# Designing a nanobody against an HPt domain-containing protein

Target, an HPt domain-containing protein from Rhodospirillales: MPQPPPSPSEPPPANATPCDREILDMEPMLRNFGGPGPTVTMLYALFLENADELSRVLNERLALGDLDGVRLAAHSAAGAARTAGAGRVADLFGSVEEAALRGDAAVMRRDAAALDRALADVKILIARI

Starting nanobody, numbered sequentially rather than by an antibody scheme: QVQLQESGGGLVQAGGSLRLSCAASGRIFILFFMAWFRQTPGKEREFVAAINWLGGSTLYADSVKGRLTISRGNAKNTVSLQMNVLKPDDTAVYYCAAEASDGDDAKYYWGQGTQVTVSS

Backbone model:
Amino acid sequence: MPQPPPSPSEPPPANATPCDREILDMEPMLRNFGGPGPTVTMLYALFLENADELSRVLNERLALGDLDGVRLAAHSAAGAARTAGAGRVADLFGSVEEAALRGDAAVMRRDAAALDRALADVKILIARI
Amino acid sequence: QVQLQESGGGLVQAGGSLRLSCAASGRIFILFFMAWFRQTPGKEREFVAAINWLGGSTLYADSVKGRLTISRGNAKNTVSLQMNVLKPDDTAVYYCAAEASDGDDAKYYWGQGTQVTVSS
């Protein structure tokens, strides 16, 4: 989502830059669970554990050539990532799901390989709350 | 749509135990976690415990570690909260929560709550 950049020398406001919000838009979670605090922190820890597990399962199925397994893991992870506001992670999982449906191994491998970095970027933003 | 139903609340003396249960029903494509929250009048709802459905790992608020245990129940899509060594400060409405997908985007669901009252 395009957005004018905030000042880089100050702590960002909620959804400060377009890049930060593509990585993690915290506003829906904060609205649903009462703002920053231990509850939101624990819910993000839950999200990260589940996303890591689904990424592991996805890579395991990809190595086995099990396209249905890749598709199911990617579908599930994309949904959870969208609910958490992790749009870039959701887009990567969604791309892997679509590639699995059409048998596009090159896209599956490329975008599955990008997941570790995309999840690490989410972890960085979560640590700032 | 997904519905959550809590049970097991009631009145108990300090030092006693209760076991809460929550069942998720309806159209569930995938269940990501189930959790317990609690709320006292005039305060915000606070996290108590959660279980990741996929991997089975658990998380607890510091205030309840060692006294409350979340686990899967015997019935499908059911969690329990075993509450031991209860204190008057544990008095609250306990809400079940879940993140689940019905085949579309995952959503957060809430139950109606069950009252736990711990008398001194």

All structures, and all gains, losses and ties, are computed rather than measured.

## Step 1: F32T/L54D

Problem: The binder's F32, in CDR1, rests against target S76 and A80, and its L54, in CDR2, meets the target's own L54. Is F32T/L54D likely to strengthen binding?

Solution: No, it is predicted to weaken it, so the starting design remains the incumbent, the best so far. T32 only grazes target N50 and A80. D54 hydrogen-bonds to target S76, but binder N52 loses its bonds to target E49 and N50. Placing a charge against a leucine may be costly, though either mutation could be responsible.

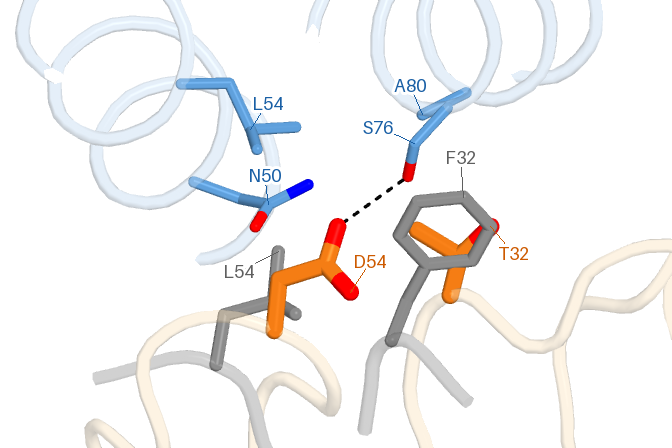
F32T/L54D beside target N50, L54, S76 and A80, with old side chains gray, new ones orange and target residues blue. Here and below, any dashes link polar atoms that lie close in one sampled model; a bond that most other predictions lack is treated as absent in the text.

## Step 2: S101D

Problem: Binder S101, in CDR3, has no steady contact with the target. How does S101D fare against the incumbent?

Solution: It fares better in the prediction and is kept. D101 just brushes target H75. A carboxylate can pair well with histidine, but so light a contact only partly explains the gain.

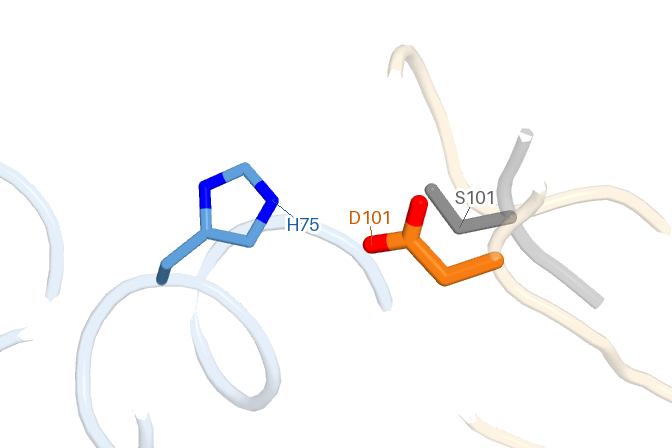
S101D with target H75.

## Step 3: I30M

Problem: Binder I30, in CDR1, lies against target S76. Does I30M favour binding or disfavour it?

Solution: The prediction is that it favours it, and M30 is carried forward. It touches the same serine. Flexible, unbranched methionine may settle more easily against the helix, but the contacts show no clear cause.

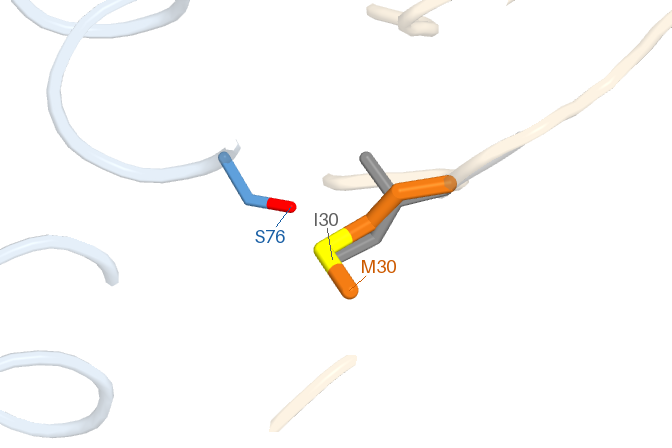
I30M with target S76.

## Step 4: F29L

Problem: The ring of binder F29, in CDR1, sits against target L72 and H75. Is F29L a gain-of-affinity mutation?

Solution: No, predicted affinity is about unchanged, and F29 stays. L29 only skims target H75 and S76, which suggests that the ring's closer fit adds little.

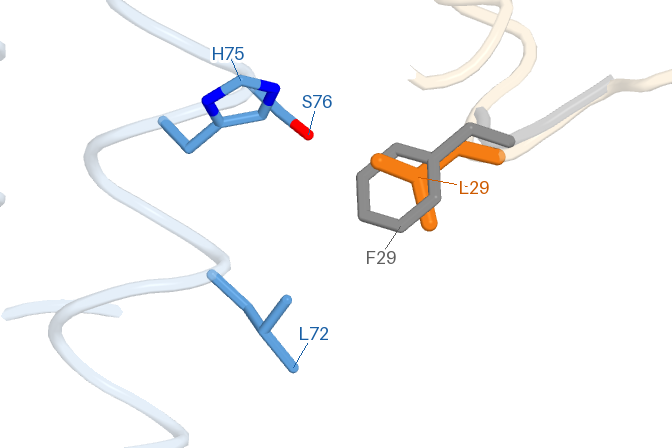
F29L with target L72, H75 and S76.

## Step 5: S57T

Problem: Binder S57, in CDR2, hydrogen-bonds to target E49. Were the binder to carry S57T, how would it fare?

Solution: Likely better than the incumbent, which it replaces. T57 keeps the bond and also nestles against E49, while binder N52 gains a bond to the backbone of target L46. Binder F47 loses its backbone bond to target T39. Threonine probably helps by adding a methyl group without giving up the hydroxyl.

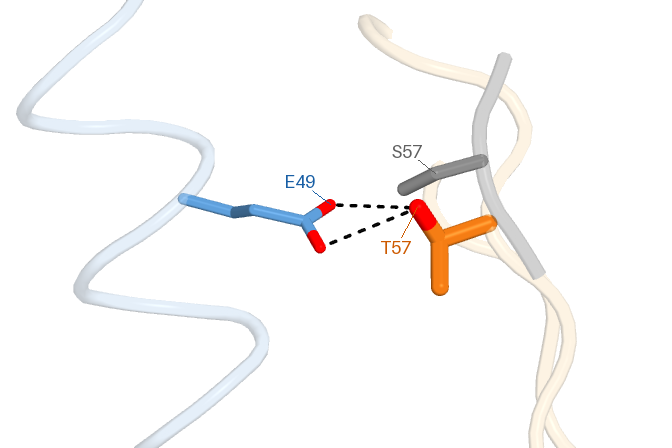
S57T with target E49.

## Step 6: F32L

Problem: Binder F32 touches target S76 and A80, and its backbone hydrogen-bonds to target N50. Does F32L leave the target bound more firmly?

Solution: No, it is predicted to be held about as firmly, and the incumbent stands. L32 gives up the side-chain contacts but keeps the backbone bond, and binder F47 regains its bond to target T39. Losses and gains may cancel, leaving the ring dispensable.

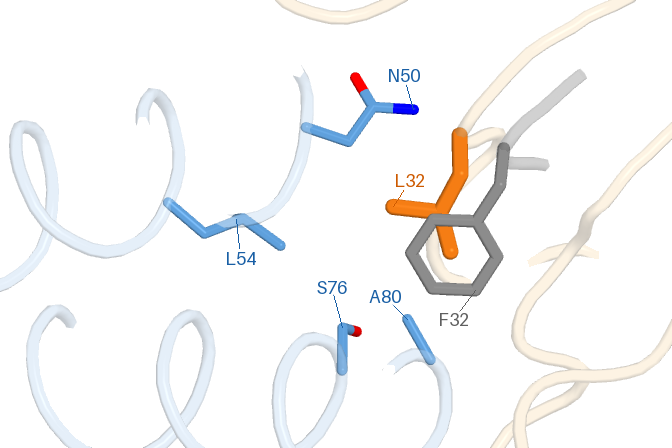
F32L with target N50, L54, S76 and A80.

## Step 7: L31P/G55R

Problem: Neither binder L31, in CDR1, nor G55, in CDR2, steadily touches the target. Is L31P/G55R likely to strengthen binding?

Solution: No, it is predicted to weaken it greatly, and the pair is dropped. R55 forms a salt bridge with target E53, but P31 makes no lasting contact and binder F29 leaves target L72 and H75. Proline restricts the backbone and may distort CDR1, although this step cannot separate the mutations.

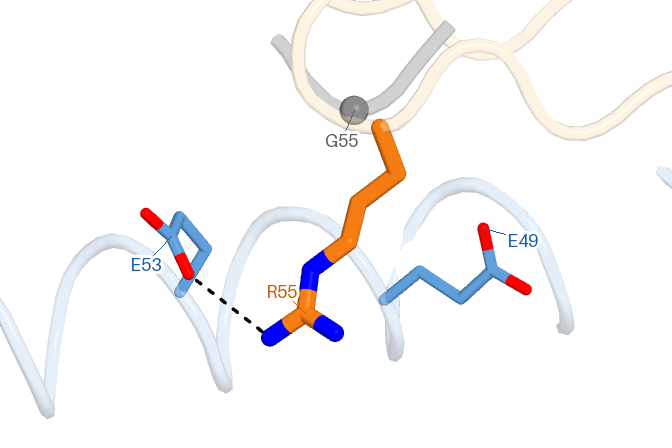
G55R with target E49 and E53.

## Step 8: T57N/Y108H

Problem: Binder T57 bonds to target E49, and Y108, in CDR3, spreads across target M29, N32, F33 and T83. How does T57N/Y108H compare with the incumbent?

Solution: It fares worse in the prediction and is discarded. N57 still touches E49 but without the hydrogen bond, and the smaller, more polar H108 reaches only target F33 and T83. Either loss could account for the decline.

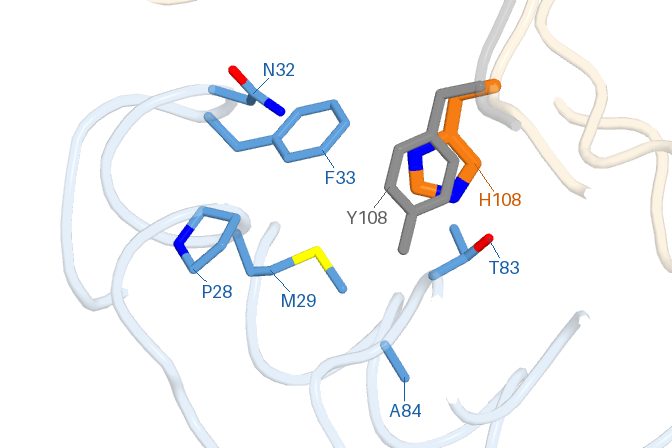
Y108H with target P28, M29, N32, F33, T83 and A84.

## Step 9: E99V

Problem: Binder E99, in CDR3, lightly touches target A80 and T83. Does E99V favour binding or disfavour it?

Solution: It is predicted to disfavour it strongly, so E99 remains. V99 grazes only T83. Elsewhere, binder D101 loses a hydrogen bond to target H75, and Y108 loses touch with target N32. The glutamate's own contacts hardly explain such a drop; it may instead support the shape of CDR3.

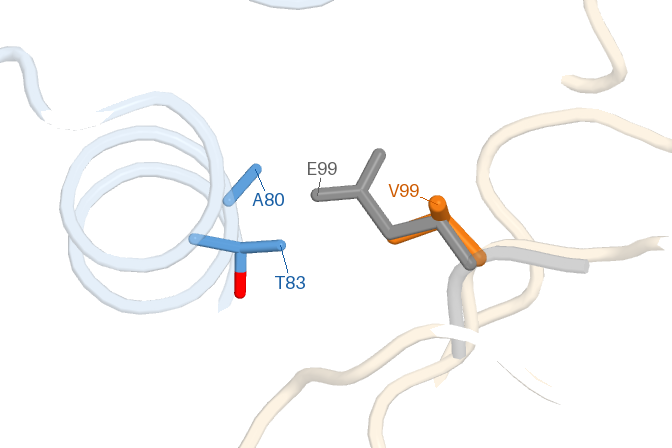
E99V with target A80 and T83.

## Step 10: L54I/L59Q

Problem: In CDR2, binder L54 contacts target N50 and L54, while L59 covers target M42 and L46. Is L54I/L59Q a gain-of-affinity change?

Solution: No, computed affinity falls sharply, and both leucines stay. I54 loses N50, and Q59 gives up M42 while gaining a hydrogen bond to target E49. Framework residues F37 and F47 also shed contacts. A polar amide may suit this hydrophobic patch poorly, but isoleucine's different branching could share the blame.

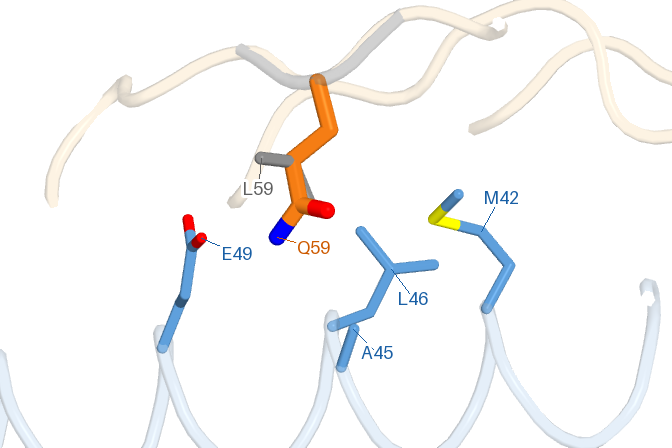
L59Q with target M42, A45, L46 and E49, the old binder laid onto the new pose.

## Step 11: A97S

Problem: Binder A97, at the base of CDR3, just reaches target F33. Were the binder to carry A97S, how would it fare?

Solution: Likely on par with the incumbent, which is retained. S97 makes the same faint contact, so the added hydroxyl appears neither useful nor obstructive.

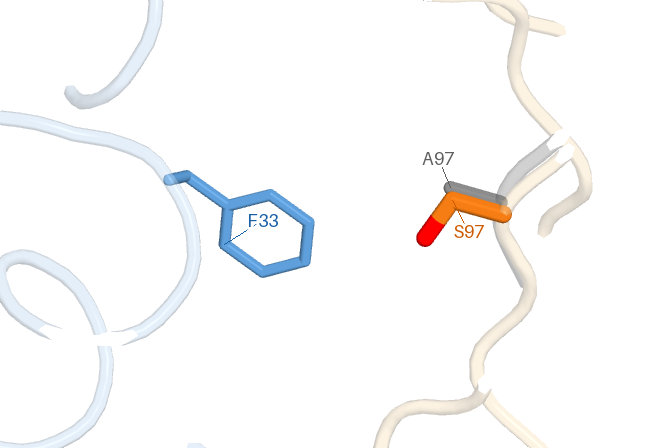
A97S with target F33.

## Step 12: D101R

Problem: In the incumbent, binder D101 hydrogen-bonds to target H75. Does D101R leave the target bound more firmly?

Solution: No, much less firmly according to the prediction, so D101 stays. R101 also bonds to H75 and leans against it, but binder F29 loses both H75 and L72 on the target. Arginine may crowd out the ring, or its charge may be unwelcome. Since aspartate also beats serine, this position seems to prefer a short acidic side chain.

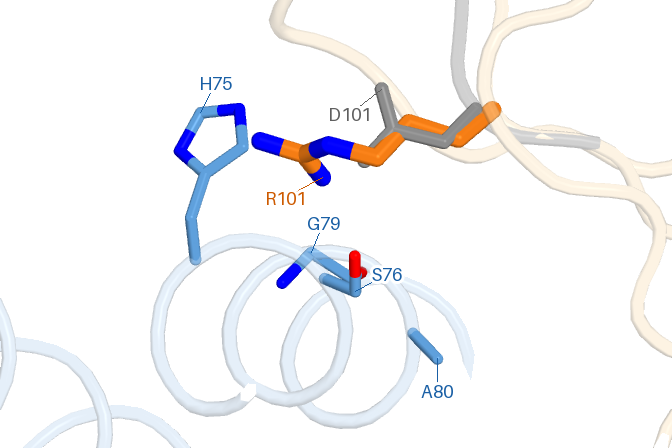
D101R with target H75, S76, G79 and A80.

## Step 13: L59S

Problem: Binder L59 lies across target M42 and L46. Is L59S likely to strengthen binding?

Solution: No, it is predicted to weaken it and is not adopted. S59 touches only M42, and binder N52 loses its bond to the backbone of target L46. Like the glutamine variant, this suggests that the site wants a hydrophobic side chain spanning both residues.

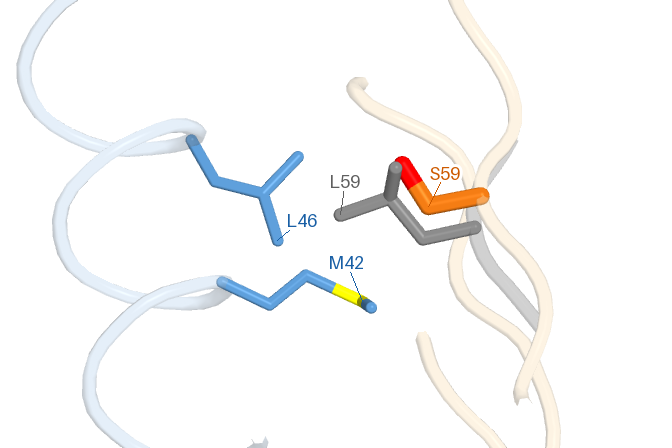
L59S with target M42 and L46.

## Step 14: F33I

Problem: Binder F33, in CDR1, presses against target L43 and L46. How does F33I fare against the incumbent?

Solution: It is predicted to fare worse, and the phenylalanine is kept. I33 reaches only L46, and binder Y108 slips off target M29 and N32. Isoleucine is hydrophobic too, so the ring's size and shape are probably what matter.

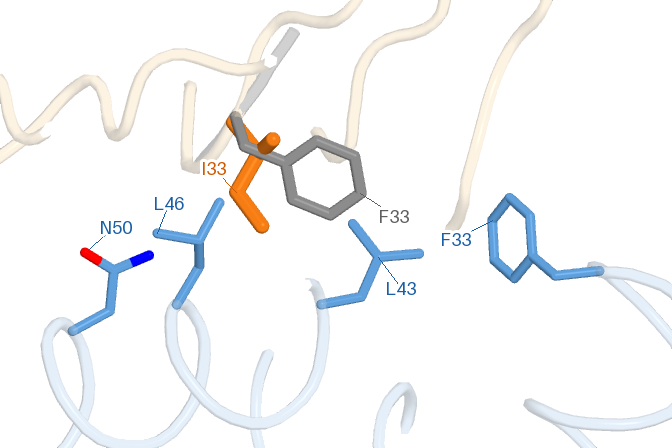
F33I with target F33, L43, L46 and N50.

## Step 15: F32L/G55R

Problem: Binder F32 meets target S76 and A80 and bonds through its backbone to target N50, while binder G55 has no steady partner. Does F32L/G55R favour binding or disfavour it?

Solution: It favours it in the prediction and becomes the incumbent. L32 keeps only the backbone bond, and R55 lies along target E49 and E53, forming a salt bridge with E49. Binder Y108 loses target M29 and N32, while F47 recovers its bond to target T39.

Because F32L alone is neutral, the gain probably comes from arginine complementing the acidic patch, though it may need L32 to do so. This also points to proline as the likelier problem in step 7.

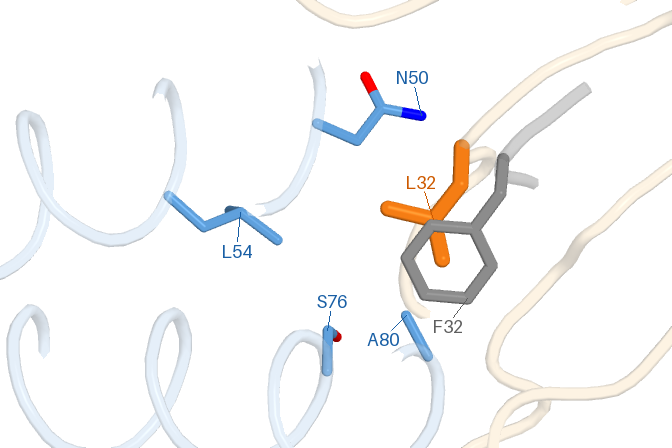
F32L with target N50, L54, S76 and A80.

## The final design

The best design carries I30M/F32L/G55R/S57T/S101D. It is predicted to be far better than the start, with a confidently modelled interface.

Final sequence: QVQLQESGGGLVQAGGSLRLSCAASGRIFMLLFMAWFRQTPGKEREFVAAINWLRGTTLYADSVKGRLTISRGNAKNTVSLQMNVLKPDDTAVYYCAAEADDGDDAKYYWGQGTQVTVSS

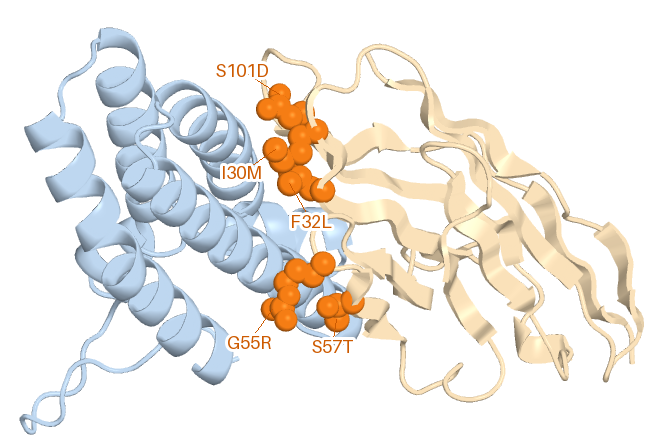
The final complex, with the target pale blue, the binder pale orange and the side chains that differ from the start as orange spheres.

## What this target wants from a binder

The predictions favour hydrophobic cover for the helical surface at target T39, M42, L43 and L46. Binder F33 and L59 supply it, together with A50 and framework F37 and F47, while W110 meets target F33. Keep a large ring at binder position 33 and a leucine-like side chain at 59.

Around target E49, N50 and E53, they favour hydrogen-bond donors and positive charge: binder N52, T57 and R55, the last alongside L32. Near target H75 and S76, they favour aspartate at binder position 101 and methionine at 30. Binder E99 is worth keeping despite its modest contacts, whereas leucine at 29 or 32 and serine at 97 are tolerated.

Avoid valine at binder position 99, arginine at 101, isoleucine at 33 and polar residues at 59. Proline at 31 and replacements for binder L54 or Y108 are also suspect, though they appear only in pairs. A new hydrogen bond or salt bridge does not ensure a predicted gain, as it can come with lost contacts elsewhere.